# Tuning a nanobody against Prp, swap by swap

The target is the ribosomal processing cysteine protease Prp from Eubacteriales: MTTITYTEHDLVIDGHSGNPIVCTGISAISQMVANFVEERGWADVIVSDGHLEIRNVPDEHCGNALFQAMVIAFEDIAVQYPDCVKIVIE

The starting binder is a 124-residue nanobody: QVQLQESGGGLVQTGGSLRLSCKASGRNSYLYARAWSRQAPGKQREFVASISVGGIYTYYSGSVKGRFTVSRDNAKETVYLQMNDLKPEDSAVYYCAAGRRISPGYEDIEVDYWGRGTQVTVSS

The site spans a Prp helix carrying Val71, Glu75 and Val79, strand residues Tyr6 and Ile89, and the loop around Glu8. The nanobody's CDR1 covers that loop, the strands and part of the helix, while CDR2 and CDR3 converge near Prp Glu75.

Every structure and outcome here is computed, not measured. Each mutant is compared with the parent, the best design up to that point. Numbering is sequential along each chain, with no antibody scheme, and residues not labelled Prp belong to the nanobody.

## 1. V53T/R101L

Predicted affinity rises with V53T/R101L, which becomes the parent. In CDR2, Thr53 keeps valine's packing and backbone hydrogen bond to Prp Glu75 and adds another hydrogen bond. In CDR3, Leu101 only grazes Prp Val79, where arginine packed, and Tyr106 lets go of Prp Glu75. Threonine's hydroxyl is a plausible source of the gain, though neither swap is tested alone.

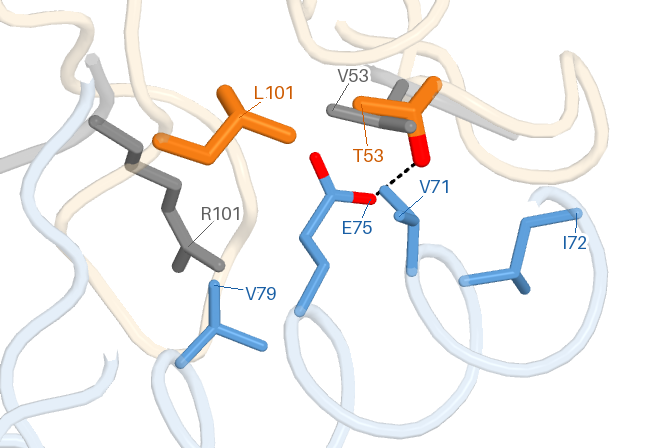
V53T/R101L near Prp Glu75 and Val79, with old side chains gray, new ones orange and target residues blue. The close-ups each come from a single predicted structure, whose polar contacts are dashed; the text follows the consensus of the predictions, so the two can differ.

## 2. S52H/Y57G

The CDR2 pair S52H/Y57G ranks far worse. His52 presses on Prp Glu75, which serine only brushed, and Gly57 gives up a faint contact with Prp Asp76. Arg100 and Tyr106 also lose packing, so the larger ring or the flexible glycine may unsettle neighbouring loops.

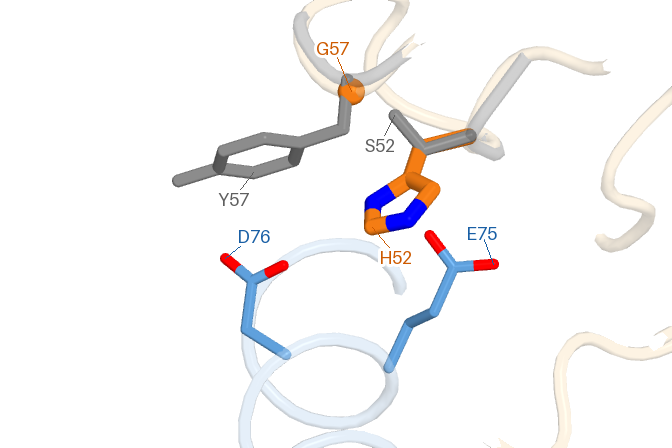
S52H/Y57G beside Prp Glu75 and Asp76.

## 3. P104G/Y106E

With P104G/Y106E, predicted affinity falls sharply. Pro104 touched Prp Val79 lightly and Tyr106 packed against it, but neither replacement holds a contact. Glycine may loosen CDR3, and glutamate brings negative charge toward an already acidic helix.

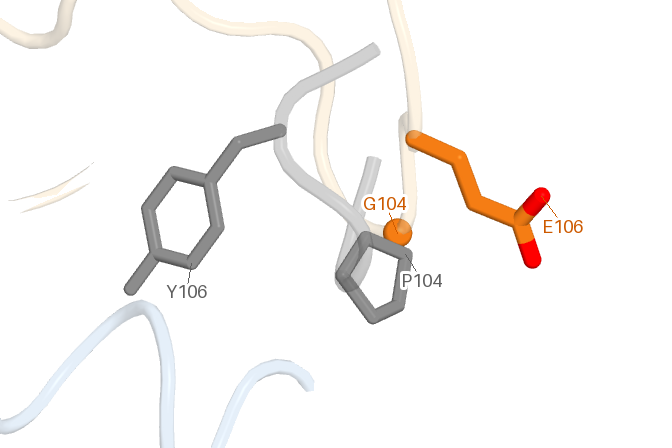
P104G/Y106E, with the old binder laid onto the new pose and no target residue close enough to draw.

## 4. P104G

P104G alone also ranks worse, though less severely. Glycine trades a light touch on Prp Val79 for one on Prp Pro82, and Arg100 leaves Prp Ile87. Proline may matter mainly for loop shape, and the milder drop suggests that Glu106 added to the previous loss.

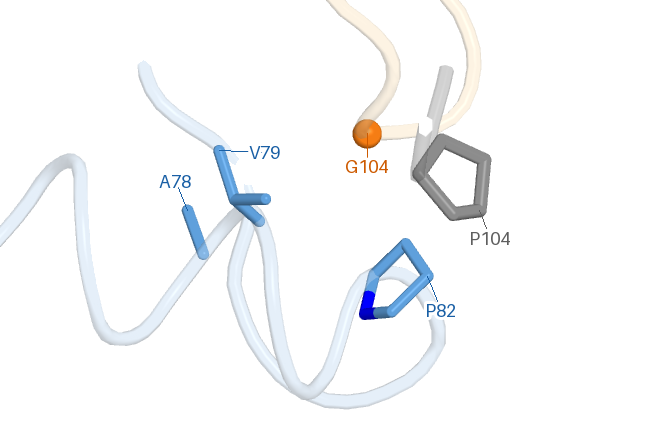
P104G near Prp Val79 and Pro82, with the old binder laid onto the new pose.

## 5. Y30T

Y30T decreases predicted affinity. In CDR1, Tyr30 lay against Prp Gly63, Phe67, Gln68 and Val71 and hydrogen-bonded to the Prp Gly63 backbone. Threonine merely skims Prp Glu8. It appears too short to cover the patch, and new contacts from Asn28 do not compensate.

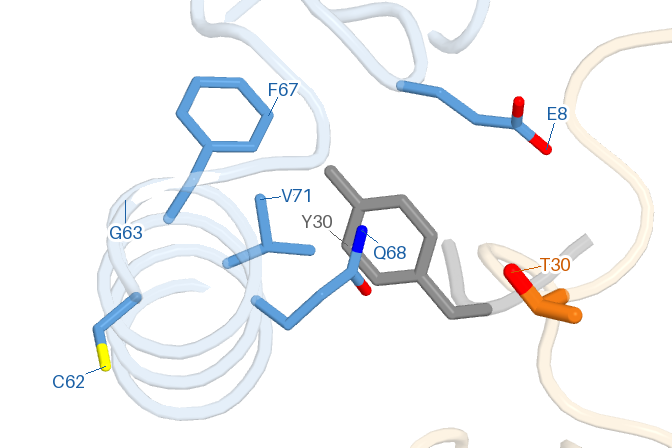
Y30T with Prp Glu8, Gly63, Phe67, Gln68 and Val71.

## 6. Y30W/Y32T

Y30W/Y32T ranks far worse, and no reliable binding pose emerges. The parent's tyrosines covered the patch around Prp Phe67 and the strand residue Prp Ile89. Tryptophan may fit poorly or threonine may leave a gap, but the two cannot be separated.

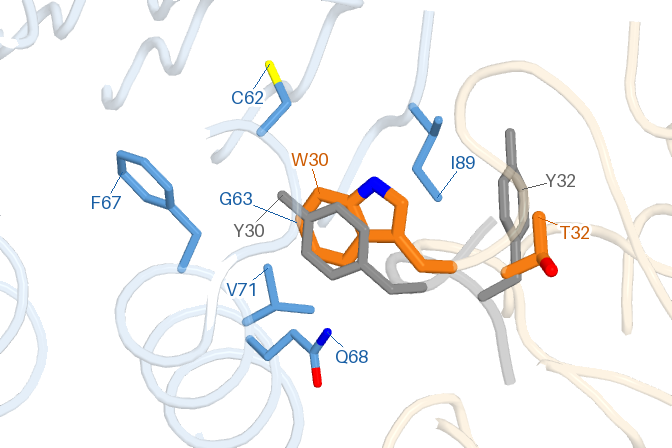
Y30W/Y32T with Prp Phe67, Gln68, Val71 and Ile89.

## 7. N28M

Predicted affinity increases with N28M, and this CDR1 swap is carried forward. Asparagine hydrogen-bonded to the backbone of Prp Glu8, whereas methionine packs along Prp Thr7 and Glu8. A flexible nonpolar chain seems to suit this spot better than the amide, even though Tyr30 slips off Prp Phe67.

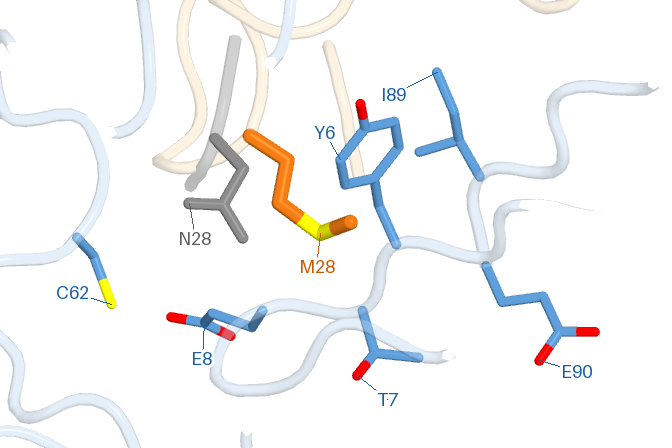
N28M beside Prp Thr7 and Glu8.

## 8. L31I/L101F/Y106D

L31I/L101F/Y106D brings a steep fall in predicted affinity. Ile31 keeps leucine's partners, Prp Tyr6, Val71 and Ile89, but Phe101 and Asp106 both lose touch with Prp Val79. An acid at 106 again accompanies a large loss, although isoleucine's branching or phenylalanine's bulk could contribute.

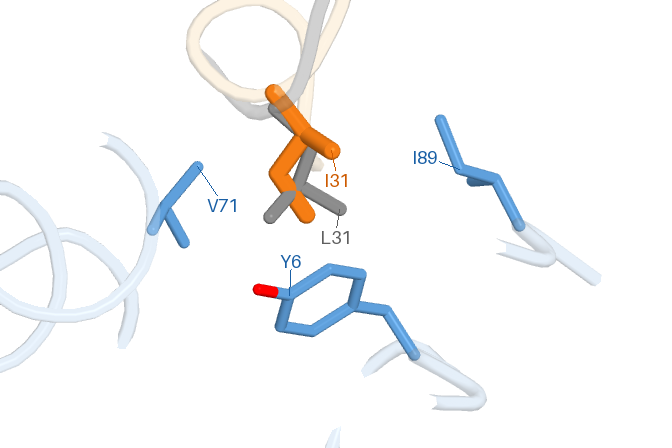
L31I among Prp Tyr6, Val71 and Ile89.

## 9. L31M/Y57F/Y106H

The triple mutant L31M/Y57F/Y106H ranks far worse. Met31 meets the same hydrophobic residues as leucine, and Phe57 gains packing on Prp Asp76 and Val79. His106 loses Prp Val79, while Thr53 and Arg100 shed some packing. These mixed changes single out no cause.

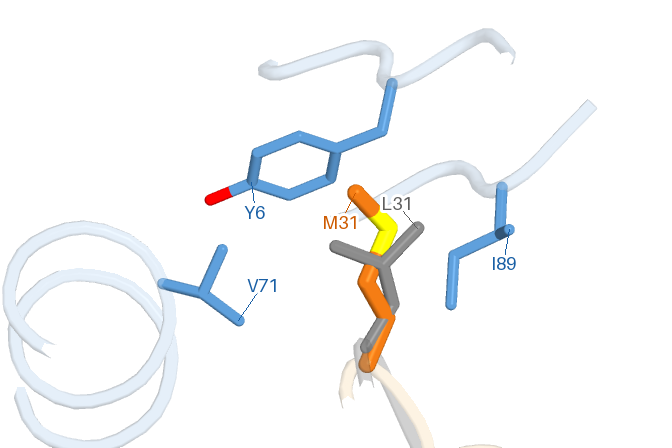
L31M against Prp Tyr6, Val71 and Ile89.

## 10. S52F/T53N/S103M

For S52F/T53N/S103M, predicted affinity decreases steeply, and the complex cannot be placed with confidence. Both serines made only glancing contacts, but Thr53 was hydrogen-bonded to Prp Glu75. Crowding by Phe52 or the loss of threonine's geometry might disrupt that anchor.

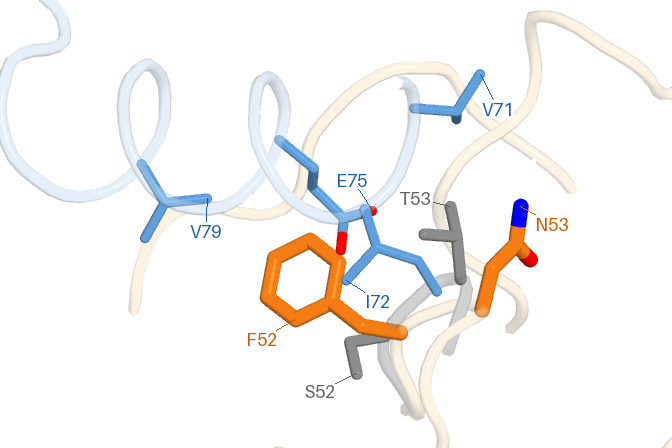
S52F and T53N near Prp Val71 and Glu75, with the mutant laid onto the parent's pose.

## 11. L31I/S103T/P104V

L31I/S103T/P104V ranks far below the parent. Ile31 retains its partners, Thr103 grazes Prp Val79 as serine did, and Val104 packs more fully than proline on Prp Val79 and Gln80. Thr53 loses packing on Prp Glu75, but the contacts hardly explain so large a drop. Altered shape at 31 or 104 may be involved.

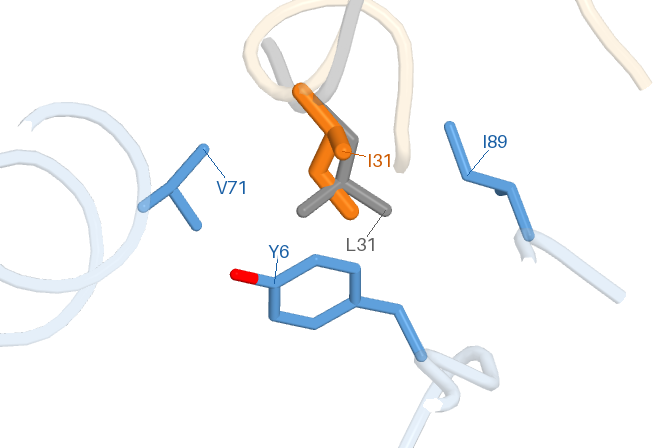
L31I with Prp Tyr6, Val71 and Ile89.

## 12. S52G/Y57R/Y106R

S52G/Y57R/Y106R raises predicted affinity and takes over as parent. Arg57 turns a faint contact with Prp Asp76 into packing and a salt bridge. Gly52 still just brushes Prp Glu75, and Arg106 gives up Prp Val79, so that contact is dispensable here. Tyr30 and Thr53 gain packing on Prp Val71, and Tyr30 regains Prp Phe67. Closer seating and positive charge facing an acidic surface could both help.

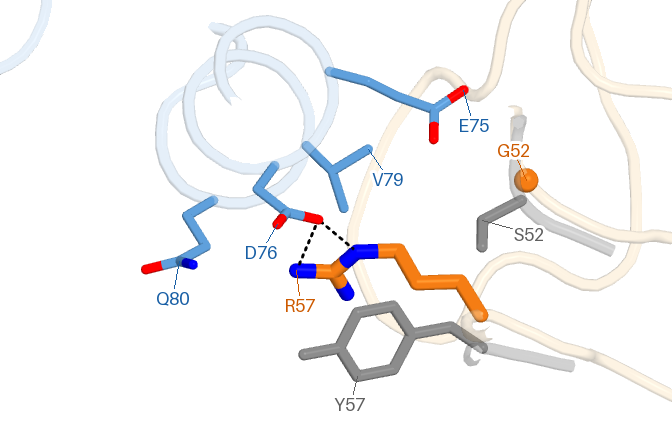
S52G and Y57R facing Prp Glu75 and Asp76.

## 13. G52A/T53I/L101I

Predicted affinity falls a long way with G52A/T53I/L101I. Ile53 reaches Prp Ile72 but, lacking a hydroxyl, keeps only the backbone bond to Prp Glu75. Ala52 changes little directly, Ile101 loses packing on Prp Glu75, and Tyr30 leaves Prp Phe67 and Val71. The missing hydrogen bond is one reasonable suspect.

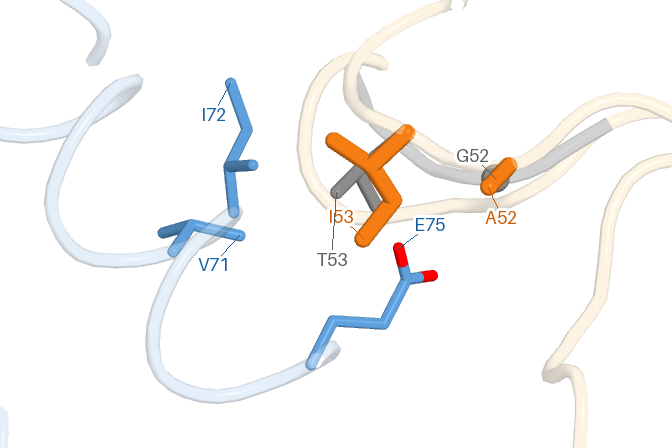
G52A and T53I near Prp Val71, Ile72 and Glu75.

## 14. R57L

R57L leaves predicted affinity about the same, so the parent stays. Leucine loses the salt bridge to Prp Asp76 and only skims Prp Glu75 and Asp76. The bridge therefore seems to add little, and it is unlikely to explain mutant 12's gain by itself.

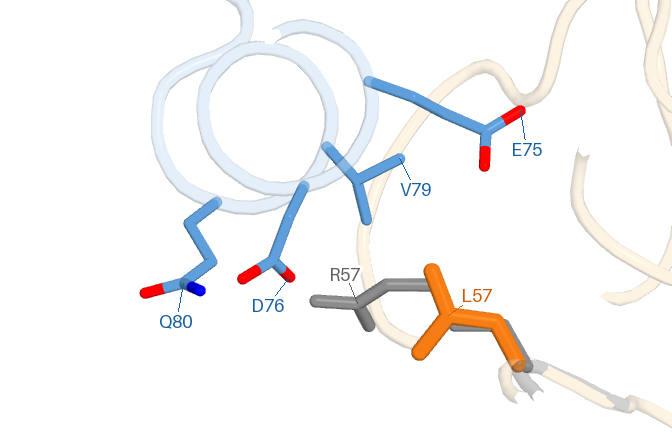
R57L beside Prp Glu75 and Asp76.

## 15. L31D

L31D ranks far worse, leaving no trustworthy pose. Leucine nestled among Prp Tyr6, Val71 and Ile89, where helix and strands meet. Aspartate would remove that packing and bury a charge in nonpolar surroundings, a likely reason for the loss.

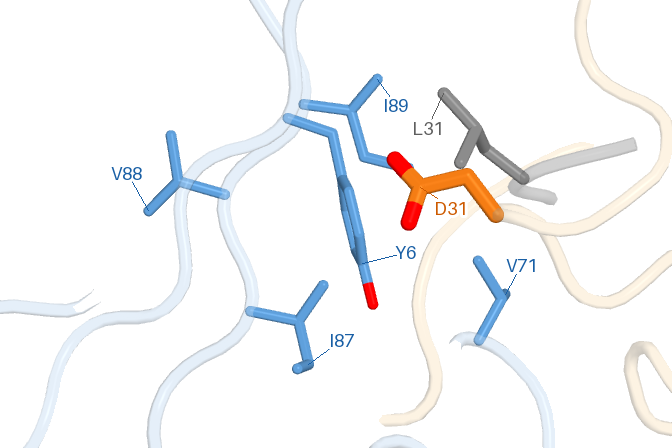
L31D near Prp Tyr6, Val71 and Ile89, with the mutant laid onto the parent's pose.

## 16. G52R/R57T

G52R/R57T decreases predicted affinity greatly. Arg52 forms salt bridges with Prp Glu75 and Asp76, while Thr57 loses contact. However, Thr53's backbone bond to Prp Glu75 disappears, as does Arg27's bridge to Prp Glu8. Bulk at 52 may displace the binder despite the matching charge.

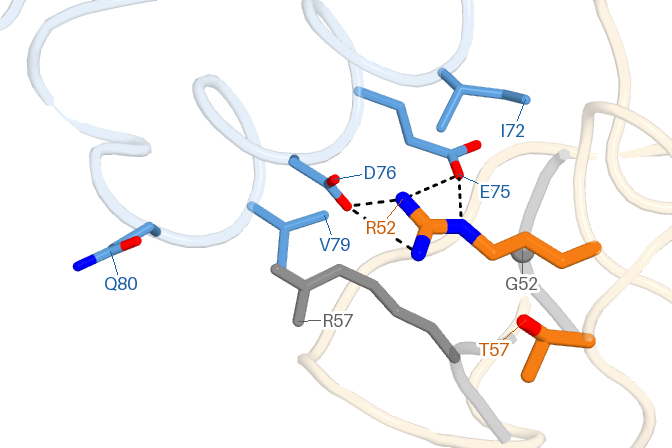
G52R/R57T with Prp Glu75 and Asp76.

## 17. Y32F/R100M/S103Y

The mutant Y32F/R100M/S103Y ranks worse. Phe32 and Met100 both stay on Prp Ile89, and methionine adds Prp Ile87. Tyr103 packs on Prp Val79 and Gln80, whereas serine met Prp Pro82. The contacts offer no clear explanation, though removing Arg100's charge may matter on this acidic target.

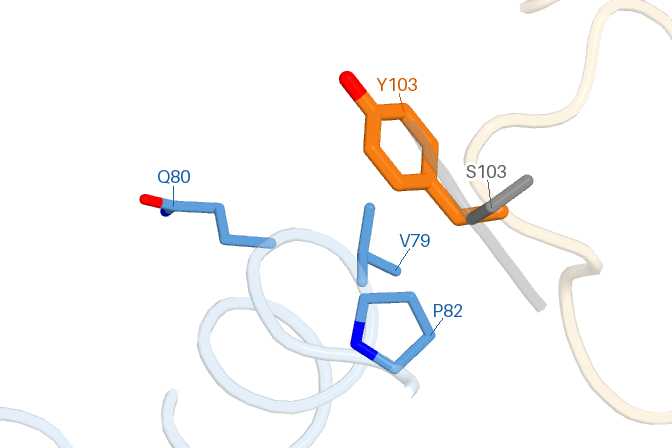
S103Y near Prp Val79, Gln80 and Pro82.

## 18. T53D/I102V

With T53D/I102V, predicted affinity falls heavily. Asp53 keeps the backbone bond to Prp Glu75 but replaces threonine's additional hydrogen bond with a like charge close by. Val102 grazes Prp Val79, where isoleucine had no steady contact, and Tyr30 loses packing. Repulsion at 53 is the likelier cause.

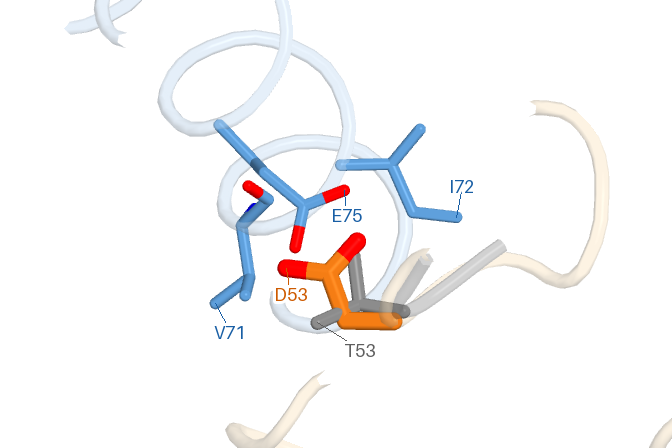
T53D beside Prp Val71, Ile72 and Glu75.

## 19. Y30S/S103Y

Y30S/S103Y ranks much worse, and its pose is uncertain. Serine removes the ring that covered Prp Gly63, Phe67, Gln68 and Val71, while tyrosine replaces the small contact with Prp Pro82. Mutant 17 held a pose with Tyr103, which points toward position 30.

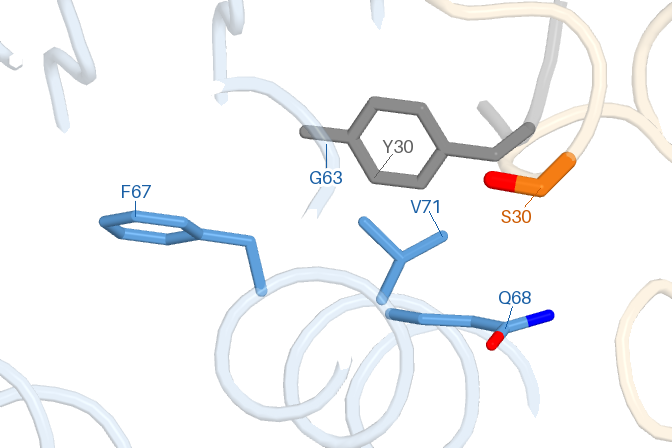
Y30S with Prp Gly63, Phe67, Gln68 and Val71.

## The resulting nanobody

The best design is mutant 12, carrying N28M/S52G/V53T/Y57R/R101L/Y106R. It ranks far better than the start, and its interface is confidently predicted.

Its sequence is: QVQLQESGGGLVQTGGSLRLSCKASGRMSYLYARAWSRQAPGKQREFVASIGTGGIRTYYSGSVKGRFTVSRDNAKETVYLQMNDLKPEDSAVYYCAAGRLISPGREDIEVDYWGRGTQVTVSS

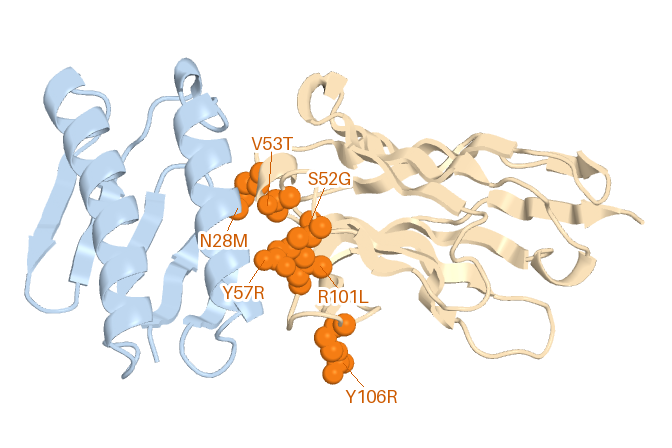
The final complex, with Prp pale blue, the nanobody pale orange and side chains that differ from the start as orange spheres.

## What Prp wants from a binder

The predictions favor a largely hydrophobic grip from CDR1: tyrosine at 30 over Prp Phe67, Gln68 and Val71, leucine at 31 among Prp Tyr6, Val71 and Ile89, and methionine at 28 along Prp Thr7 and Glu8. Arg27 pairs with Prp Glu8, while Tyr32 and Arg100 cover Prp Ile89.

At the acidic helix, they favor threonine at 53, hydrogen-bonded to Prp Glu75, with a very small neighbour at 52. Position 57 accepts arginine or leucine. In CDR3, Leu101 and Pro104 rest on Prp Val79, and the proline probably also shapes the loop.

The predictions argue against shrinking Tyr30, putting aspartate at 31 or replacing Pro104 with glycine. Bulk at 52 and acids at 53 or 106 also look unfavorable, though they are seen only in combination. Extra contacts or salt bridges are a poor trade when they disturb the anchors already in place.